# How a nanobody's contacts with a DUF721 domain respond to mutation

The nanobody described here covers a mostly helical face of its target, a DUF721 domain-containing protein from a candidate division Zixibacteria bacterium. That face mixes greasy side chains with charged ones. All structures and binding effects below were computed; none was measured in a laboratory.

Target sequence: MAREPEKIGGLIAGYLDKLGFSSRLGKQEAVLHWSEIVGPRIAQETQAVRIDGDTLVVKVTQAAWRQQLSFLKGELLAKLDSKLEKGCIKDIRFI

Starting nanobody sequence: QVQLQESGGGLVQAGSSLRLACAATGSTFTIEVMGWYRQAPGKQRGMVAIISKDLDTAYADSVKGRFTISRDNAKNTVYLQMNSLKPEDTATYYCHAIYLRNLRDPLILTDYWGQGTQVTVSS

Here is the predicted structure of the unmutated complex.
């Protein structure tokens, strides 16, 4: 099984990305990893859509869940902080 | 595991009051959000009122000023005081509870529904 040269040489590229793009990767990781962070039940009802400044925009499939999730916002932000660069997401807006 | 038992529904005349109660049994820890939803025939289930463990509340516009939600955390019980009832309030009222475990990866949310209690408001 051949090793992929770009992945092995990617230690330097990964280091440079962390140095130059860490805040941007942290925010994009919130969108990419939303389901992993919030778990299957919340992921079933939601979709992380984009970042708006420091705010994660989350689409909620059923309007009834929007208010429920608003009450859980503090817990959701705390879980995001545990997985991402602390403070890179300061709020969640449910649409 | 958690079971929700509603009580207090019934048939009343317009202008009357009712108090609904919902006790959560089988829970040993935090119920993050408890609340009441209602569904009239042919309609979708809609939020009436919800209350967090910290007693923050939210109400549907149609019930503001007439309904009051409260909870007794020691009894894991949520109440809905319904005053000035109107025929439009006629529905099956469902208790809903959210249990959240945030010490795990991923975050675990489980929600529970009651069987529903009928409220009928006659003119």
């Amino acid at each position: 099984m051949a090793r992929e040269p770009e992945k092995i040489g990617g230690l330097i590229a990964g280091y440079l990305d962390k140095l130059g793009f860490s805040s941007r990767l942290g925010k994009q990781e919130a969108v990419l990893h939303w389901s992993e962070i919030v778990g299957p039940r919340i992921a079933q009802e939601t979709q992380a859509v984009r970042i708006d400044g420091d705010t994660l925009v989350v689409k909620v499939t059923q309007a009834a869940w929007r208010q429920q999730l608003s009450f859980l916002k503090g817990e959701l932000l705390a879980k995001l902080d545990s997985k991402l660069e602390k403070g890179c997401i300061k709020d969640i807006r449910f649409i | 595991q958690v079971q929700l038992q509603e009580s207090g529904g019934g048939l009343v005349q317009a202008g009357s009051s009712l108090r609904l109660a919902c006790a959560a049994t089988g829970s040993t820890f935090t119920i993050e959000v408890m609340g009441w939803y209602r569904q009239a025939p042919g309609k979708q289930r809609g939020m009436v009122a919800i209350i967090s463990k910290d007693l923050d509340t939210a109400y549907a516009d149609s019930v503001k000023g007439r309904f009051t939600i409260s909870r007794d955390n020691a009894k894991n019980t949520v109440y809905l005081q319904m005053n000035s009832l109107k025929p439009e309030d006629t529905a099956t009222y469902y208790c809903h509870a959210i249990y959240l475990r945030n010490l795990r990866d991923p975050l675990i949310l489980t929600d529970y529904w009651g069987q529903g209690t009928q409220v009928t408001v006659s003119s």

Residues are numbered sequentially along each chain, not by an antibody scheme. On the target, W65, Q68, F71 and L72 form the middle of the surface, with I37, V38, R41 and I42 to one side and the charged residues E75, K79 and K83 to another. In the starting model, the binder's CDR1 met L72 and F71, and its CDR2 sat over Q67, Q68 and F71. Its long CDR3 supplied the rest, including acids paired with R41, K79 and K83. The framework residue Y37 added a hydrogen bond to Q68.

1. The first mutant carried E32K in CDR1. The binder's E32 rested against the target's L72 but lay close to E75, a residue of the same charge. E32K was predicted to weaken binding to the target. K32 kept L72 and formed a salt bridge with E75, yet elsewhere L100 lost its contact with E75 and D105 its salt bridge with K83. Those losses may have outweighed the new charge pair, though the contacts do not settle it. The starting design stayed the running best.

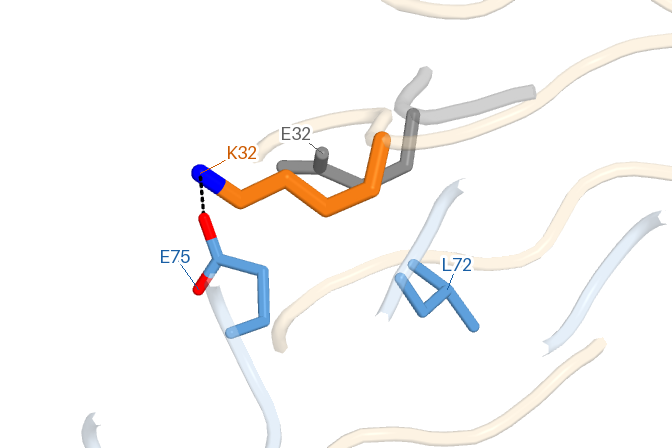
E32K, with the old side chain in gray, the new one in orange, and the target's L72 and E75 in blue. The close-ups each come from a single predicted structure, whose polar contacts are dashed; the discussion ignores those that don't recur across predictions.

2. The next mutant combined three CDR3 mutations: L103I, L109I and D111E. L103 had no lasting contact with the target, L109 lay against R41, I42 and W65, and D111 formed a salt bridge with R41 while touching W65. Versus the running best, the triple mutant was predicted to bind worse. I109 and E111 kept all the contacts of the residues they replaced, and I103 only grazed K79. The contacts therefore do not explain the drop, and no single mutation can be blamed. None was kept.

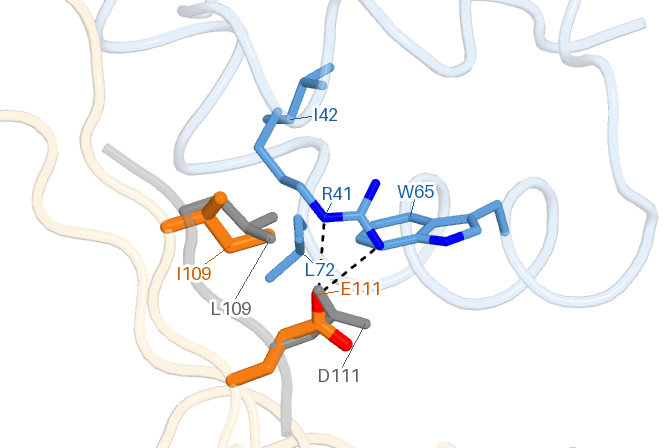
L109I and D111E beside the target's R41, I42, W65 and L72.

3. This mutant joined E32Q in CDR1 with L100I and P106L in CDR3. E32 touched L72 near the like-charged E75, L100 touched E75, and P106 touched G39. The triple variant was predicted to keep the affinity of the running best. Q32 held L72, I100 reached both L72 and E75, and L106 gave up G39 for slight contact with K79. D105 also lost its salt bridge with K83. Small gains and losses probably cancelled out, and the starting design remained the reference.

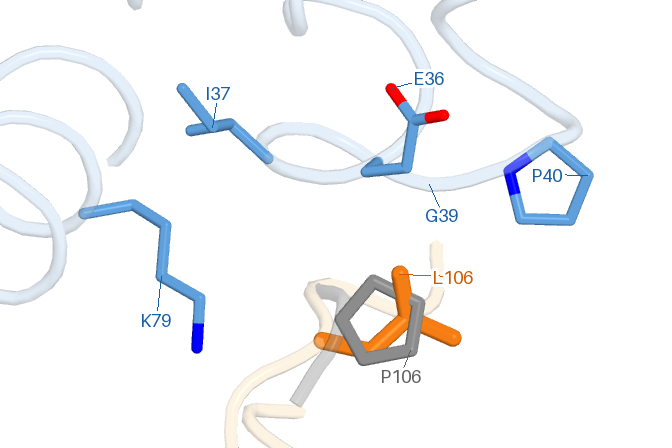
P106L near the target's E36, I37, G39, P40 and K79.

4. R104N changed a CDR3 residue whose backbone made a hydrogen bond to the target's K79. What R104N produced, where the target is concerned, was essentially unaltered predicted binding. N104 lost that bond and kept only a marginal contact with K79. The arginine side chain had no recorded contact of its own, so its removal probably cost little. The mutation was not carried forward.

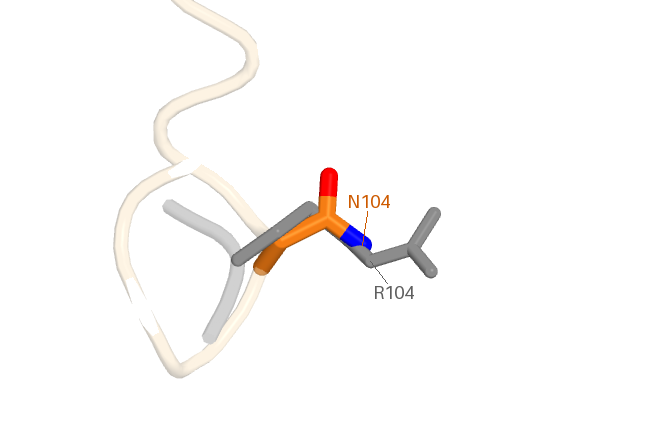
R104N, where no target residue is close enough to be drawn.

5. L107F altered a CDR3 residue that shared a backbone-to-backbone hydrogen bond with I37 and lay against V38 and K79. The interface with the target after L107F was predicted to be less stable. F107 touched more of the target, reaching V38, I42, E75, L76 and K79, but the backbone bond to I37 was gone. The larger aromatic ring may have displaced the loop enough to break that pairing. Leucine stayed.

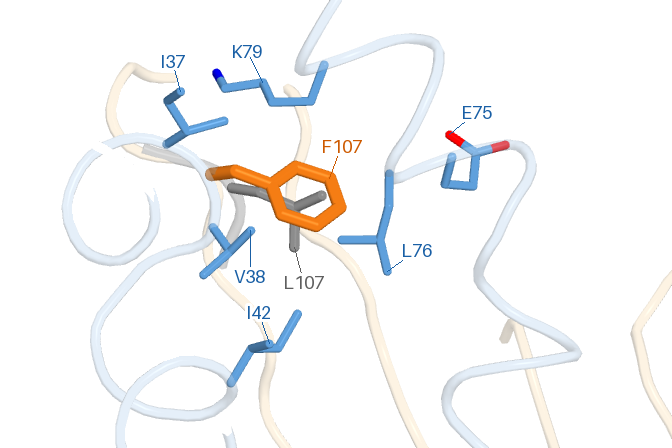
L107F among the target's I37, V38, I42, E75, L76 and K79.

6. N102E replaced a CDR3 asparagine that made a hydrogen bond to E75, with a second one from its backbone to K79. Entry: N102E, binder against the target, with no real change from the running best predicted. E102 kept no lasting contact with the target, plausibly because its negative charge is repelled by E75. Since the prediction hardly moved, the asparagine's bonds seem to have contributed little. The mutation was not kept.

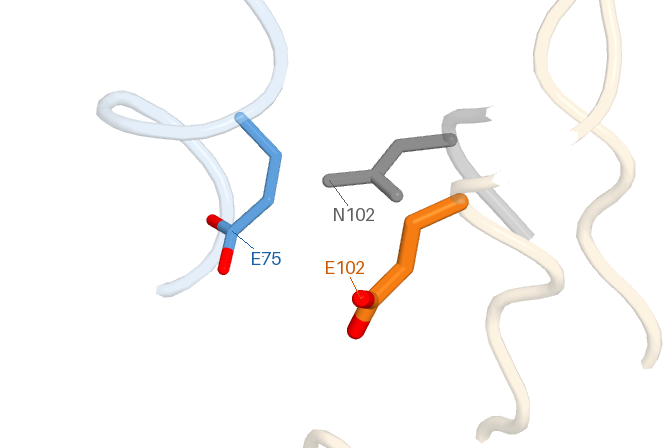
N102E beside the target's E75.

7. Three mutations came together here: I50G in CDR2, with R104L and L109E in CDR3. I50 lay against Q67, Q68 and F71; R104 made its backbone bond to K79; L109 covered R41, I42 and W65. The triple mutant was predicted to weaken binding to the target severely. The modelling settled on no reliable placement, so there are no new contacts to read. Glycine removes a greasy side chain, and glutamate puts a charge where leucine met I42 and W65; either could have done the damage. All three were dropped.

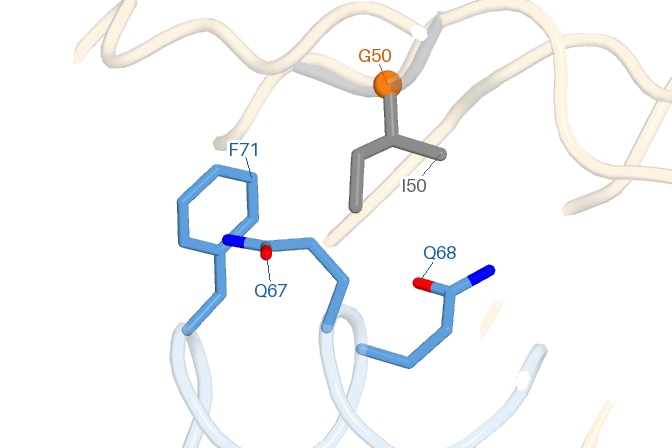
I50G laid onto the earlier design's pose, near the target's Q67, Q68 and F71.

8. V33Y changed a CDR1 valine that touched F71. Versus the running best, V33Y was predicted to bind far worse. Again no trustworthy placement emerged, and so no contacts can be compared. Tyrosine is much larger than valine, and the likeliest reason is that this spot has no room for it. Valine stayed.

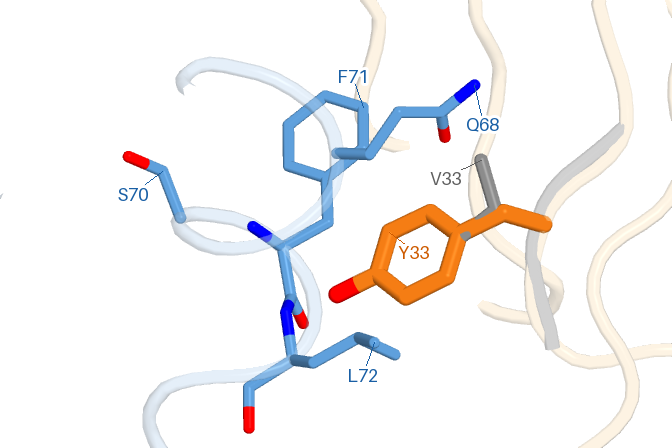
V33Y laid onto the earlier design's pose, near the target's Q68, S70, F71 and L72.

9. This CDR1 mutant combined T30G, E32K and V33I. T30 had no lasting contact with the target, E32 touched L72 close to the like-charged E75, and V33 touched F71. The triple variant was predicted to gain affinity for the target. G30 still made no contact, K32 kept L72 and formed a salt bridge with E75, and I33 reached Q68, F71 and L72. The larger greasy side chain at 33 may have helped, but the three effects cannot be separated, and E32K alone had been predicted to do harm. All three mutations were carried forward in a new running best.

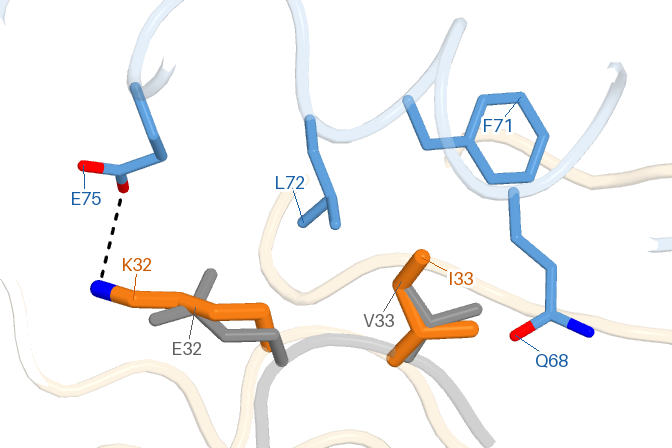
V33I and E32K with the target's Q68, F71, L72 and E75.

10. D105W replaced a CDR3 aspartate that, in the new running best, contacted K83 and formed a salt bridge with it. What D105W produced, where the target is concerned, was predicted binding much like before. W105 spread over I37, K79, S82 and K83, while M47 gained contact with A64 and N102 a hydrogen bond to K79. The broad aromatic surface probably made up for the lost charge pair. Aspartate was retained.

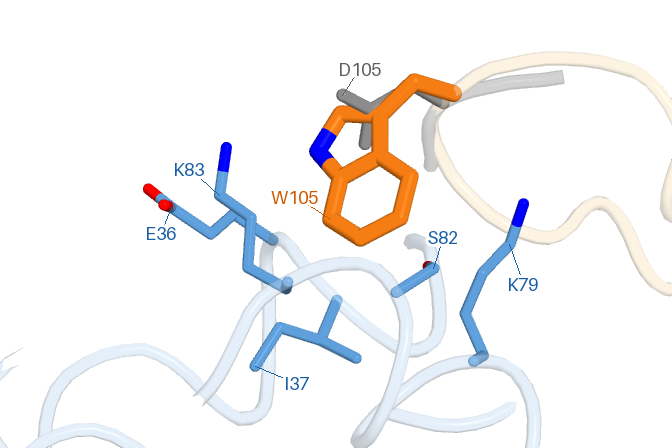
D105W among the target's E36, I37, K79, S82 and K83.

11. Three histidines were introduced together: I50H in CDR2, with I98H and N102H in CDR3. I50 covered Q67, Q68 and F71, I98 covered W65 and Q68, and N102 made only slight contact with E75 and K79. The interface with the target after these mutations was predicted to be far less stable. H50 kept only Q68, H98 still met W65 and gained a hydrogen bond to Q68, and H102 just brushed E75. Swapping greasy isoleucine for more polar histidine probably suited F71 poorly, though the three changes cannot be told apart. None was kept.

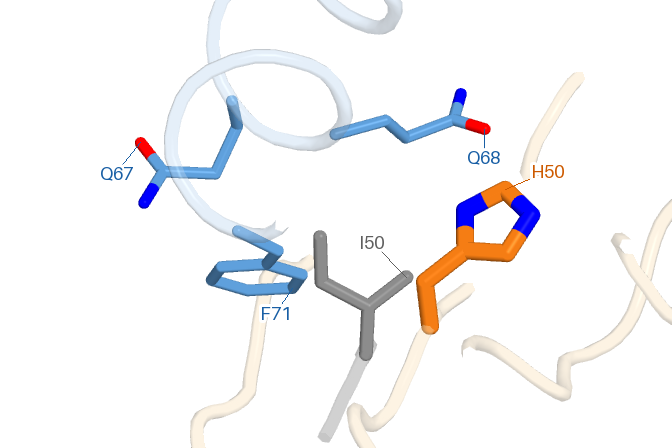
I50H near the target's Q67, Q68 and F71.

12. K32I changed the lysine carried in CDR1, which touched L72 and formed a salt bridge with E75. Entry: K32I, binder against the target, a large predicted regression from the running best. I32 still met L72, but the salt bridge was gone. L109 also lost W65, while D105 gained a salt bridge with K79. Losing the charge pair with E75 is the most likely cause, so in this background the lysine appears to matter. It was kept.

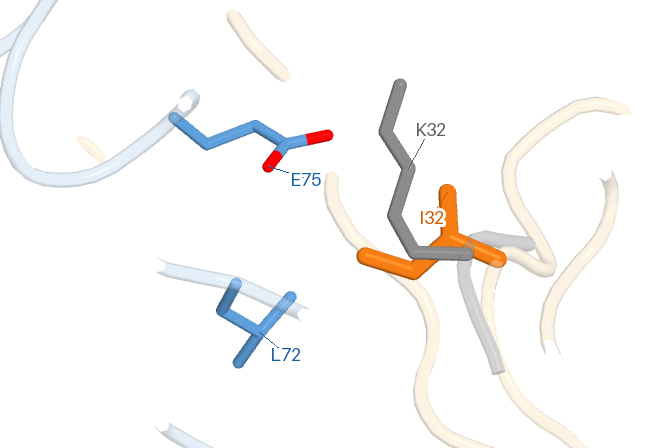
K32I beside the target's L72 and E75.

13. S52R in CDR2 was joined by L109F and D111E in CDR3. S52 touched F71, L109 lay against R41, I42 and W65, and D111 formed a salt bridge with R41. The triple mutant was predicted to weaken binding to the target severely. R52 kept F71 and added a side-chain hydrogen bond to its backbone, and E111 kept R41 and gained W65. F109, however, lost R41 and W65, touching I42 and L72 instead. Extra bulk at 52 or 109 may be to blame, but this mutant cannot say which. None of the three was carried forward.

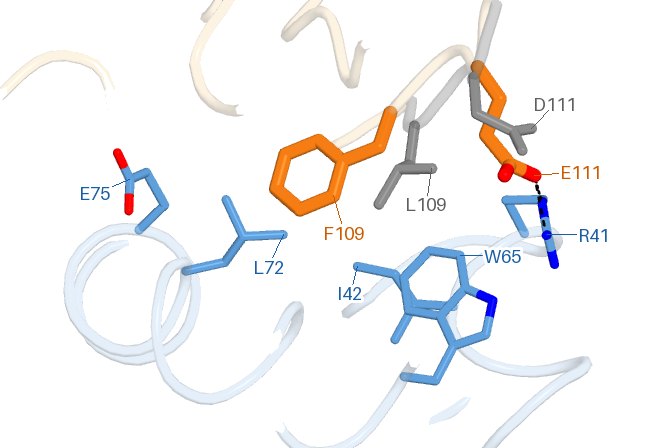
L109F and D111E near the target's R41, I42, W65, L72 and E75.

14. D111E was then made alone, replacing the CDR3 aspartate that held R41 through a salt bridge. Versus the running best, D111E was predicted to bind better. E111 kept the salt bridge and also lay against W65. Glutamate has the same charge but a longer side chain, which probably let it serve both residues. The mutation joined the running best.

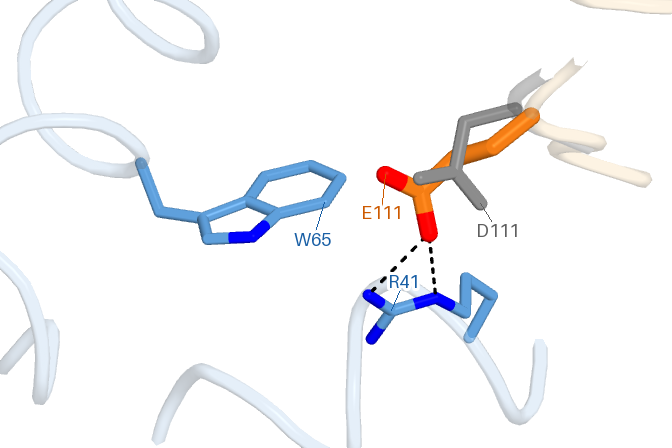
D111E beside the target's R41 and W65.

15. S52I changed the small CDR2 serine that touched F71. The S52I variant was predicted to lose a great deal of affinity for the target. The modelling gave no dependable placement, so the new contacts are unknown. Isoleucine is bulkier and greasier than serine, and a shortage of space beside F71 is a reasonable guess. Serine stayed.

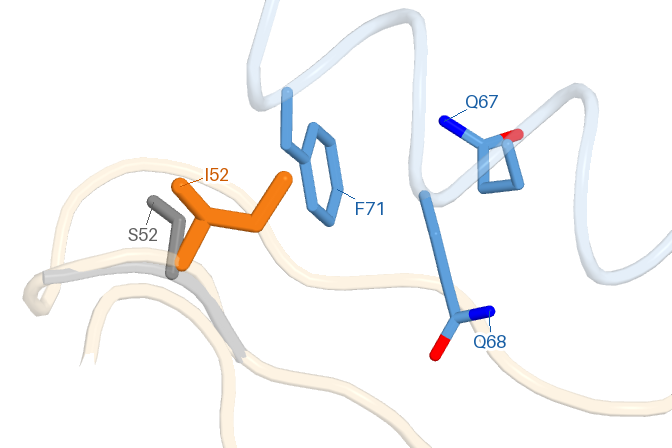
S52I laid onto the earlier design's pose, near the target's Q67, Q68 and F71.

16. I33N changed the CDR1 isoleucine that touched Q68, F71 and L72. What I33N produced, where the target is concerned, was tighter predicted binding. N33 lost F71 but kept L72, and its side chain made hydrogen bonds to Q68, including one to the backbone. I98 also gained contact with L72. A polar side chain of modest size probably suits the polar Q68 here. Asparagine was carried forward.

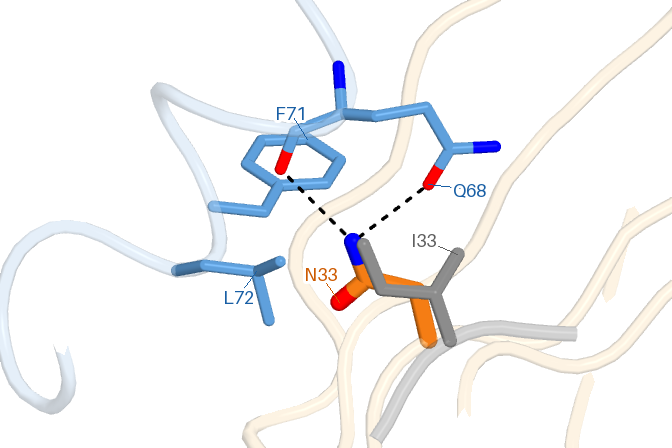
I33N with the target's Q68, F71 and L72.

17. T57V altered a CDR2 threonine at the margin of the interface, with only faint contact to F71. The interface with the target after T57V was predicted to be about as stable as before. V57 made the same faint contact. The side chain probably sits too far out for its polarity to matter. Threonine was retained.

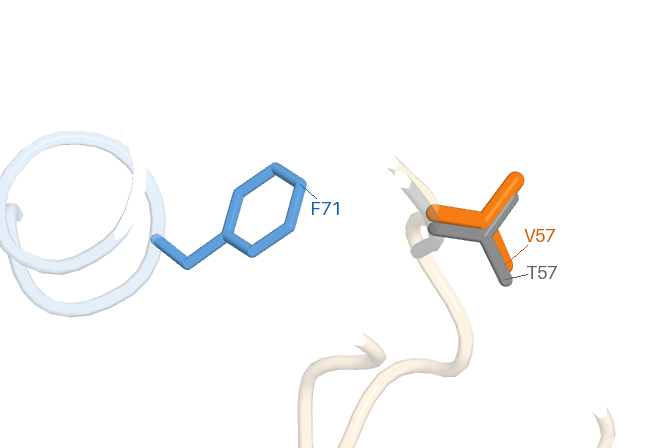
T57V near the target's F71.

The overall best was therefore the I33N mutant, which differs from the starting design by T30G, E32K, V33N and D111E. It was predicted to bind far better than the start, with a confidently modelled interface.

Final nanobody sequence: QVQLQESGGGLVQAGSSLRLACAATGSTFGIKNMGWYRQAPGKQRGMVAIISKDLDTAYADSVKGRFTISRDNAKNTVYLQMNSLKPEDTATYYCHAIYLRNLRDPLILTEYWGQGTQVTVSS

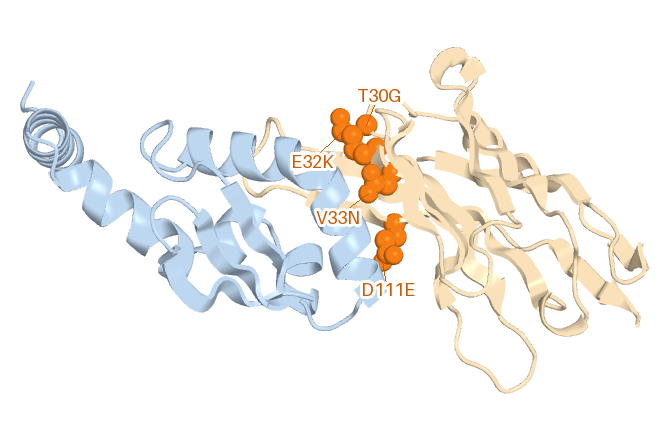
The whole final complex, with the target in pale blue, the binder in pale orange, and the side chains that differ from the start as orange spheres.

What this target wants, as far as the predictions go, is a binder that matches its charges at the edges and fits closely in the middle. At position 32 they favor a lysine facing E75, with a caveat: it was predicted to hurt on its own in the starting design, and to matter only once G30 and I33 were present. At 33 they favor a side chain of modest size, best of all asparagine bonded to Q68, and they disfavor tyrosine. At 111 they favor an acid for R41, with glutamate ahead of aspartate because it may also reach W65.

Position 52, beside F71, seems to need something small: isoleucine alone was predicted to be very harmful, and arginine failed in company. At 107, leucine with its backbone bond to I37 was preferred to phenylalanine. Greasy residues look sensible at 50 and 98, over Q67, Q68, F71 and W65, and leucine at 109, over I42 and W65. That advice is less certain, because every replacement there was tested alongside others.

Other positions appear forgiving. Single changes at 57, 102, 104 and 105 barely moved the predictions, even where hydrogen bonds or a salt bridge disappeared. The predictions thus favor guarding the tight central fit and the charge pairs with E75 and R41, and avoiding bulk at 33 and 52. A longer list of contacts did not reliably mean a better predicted binder.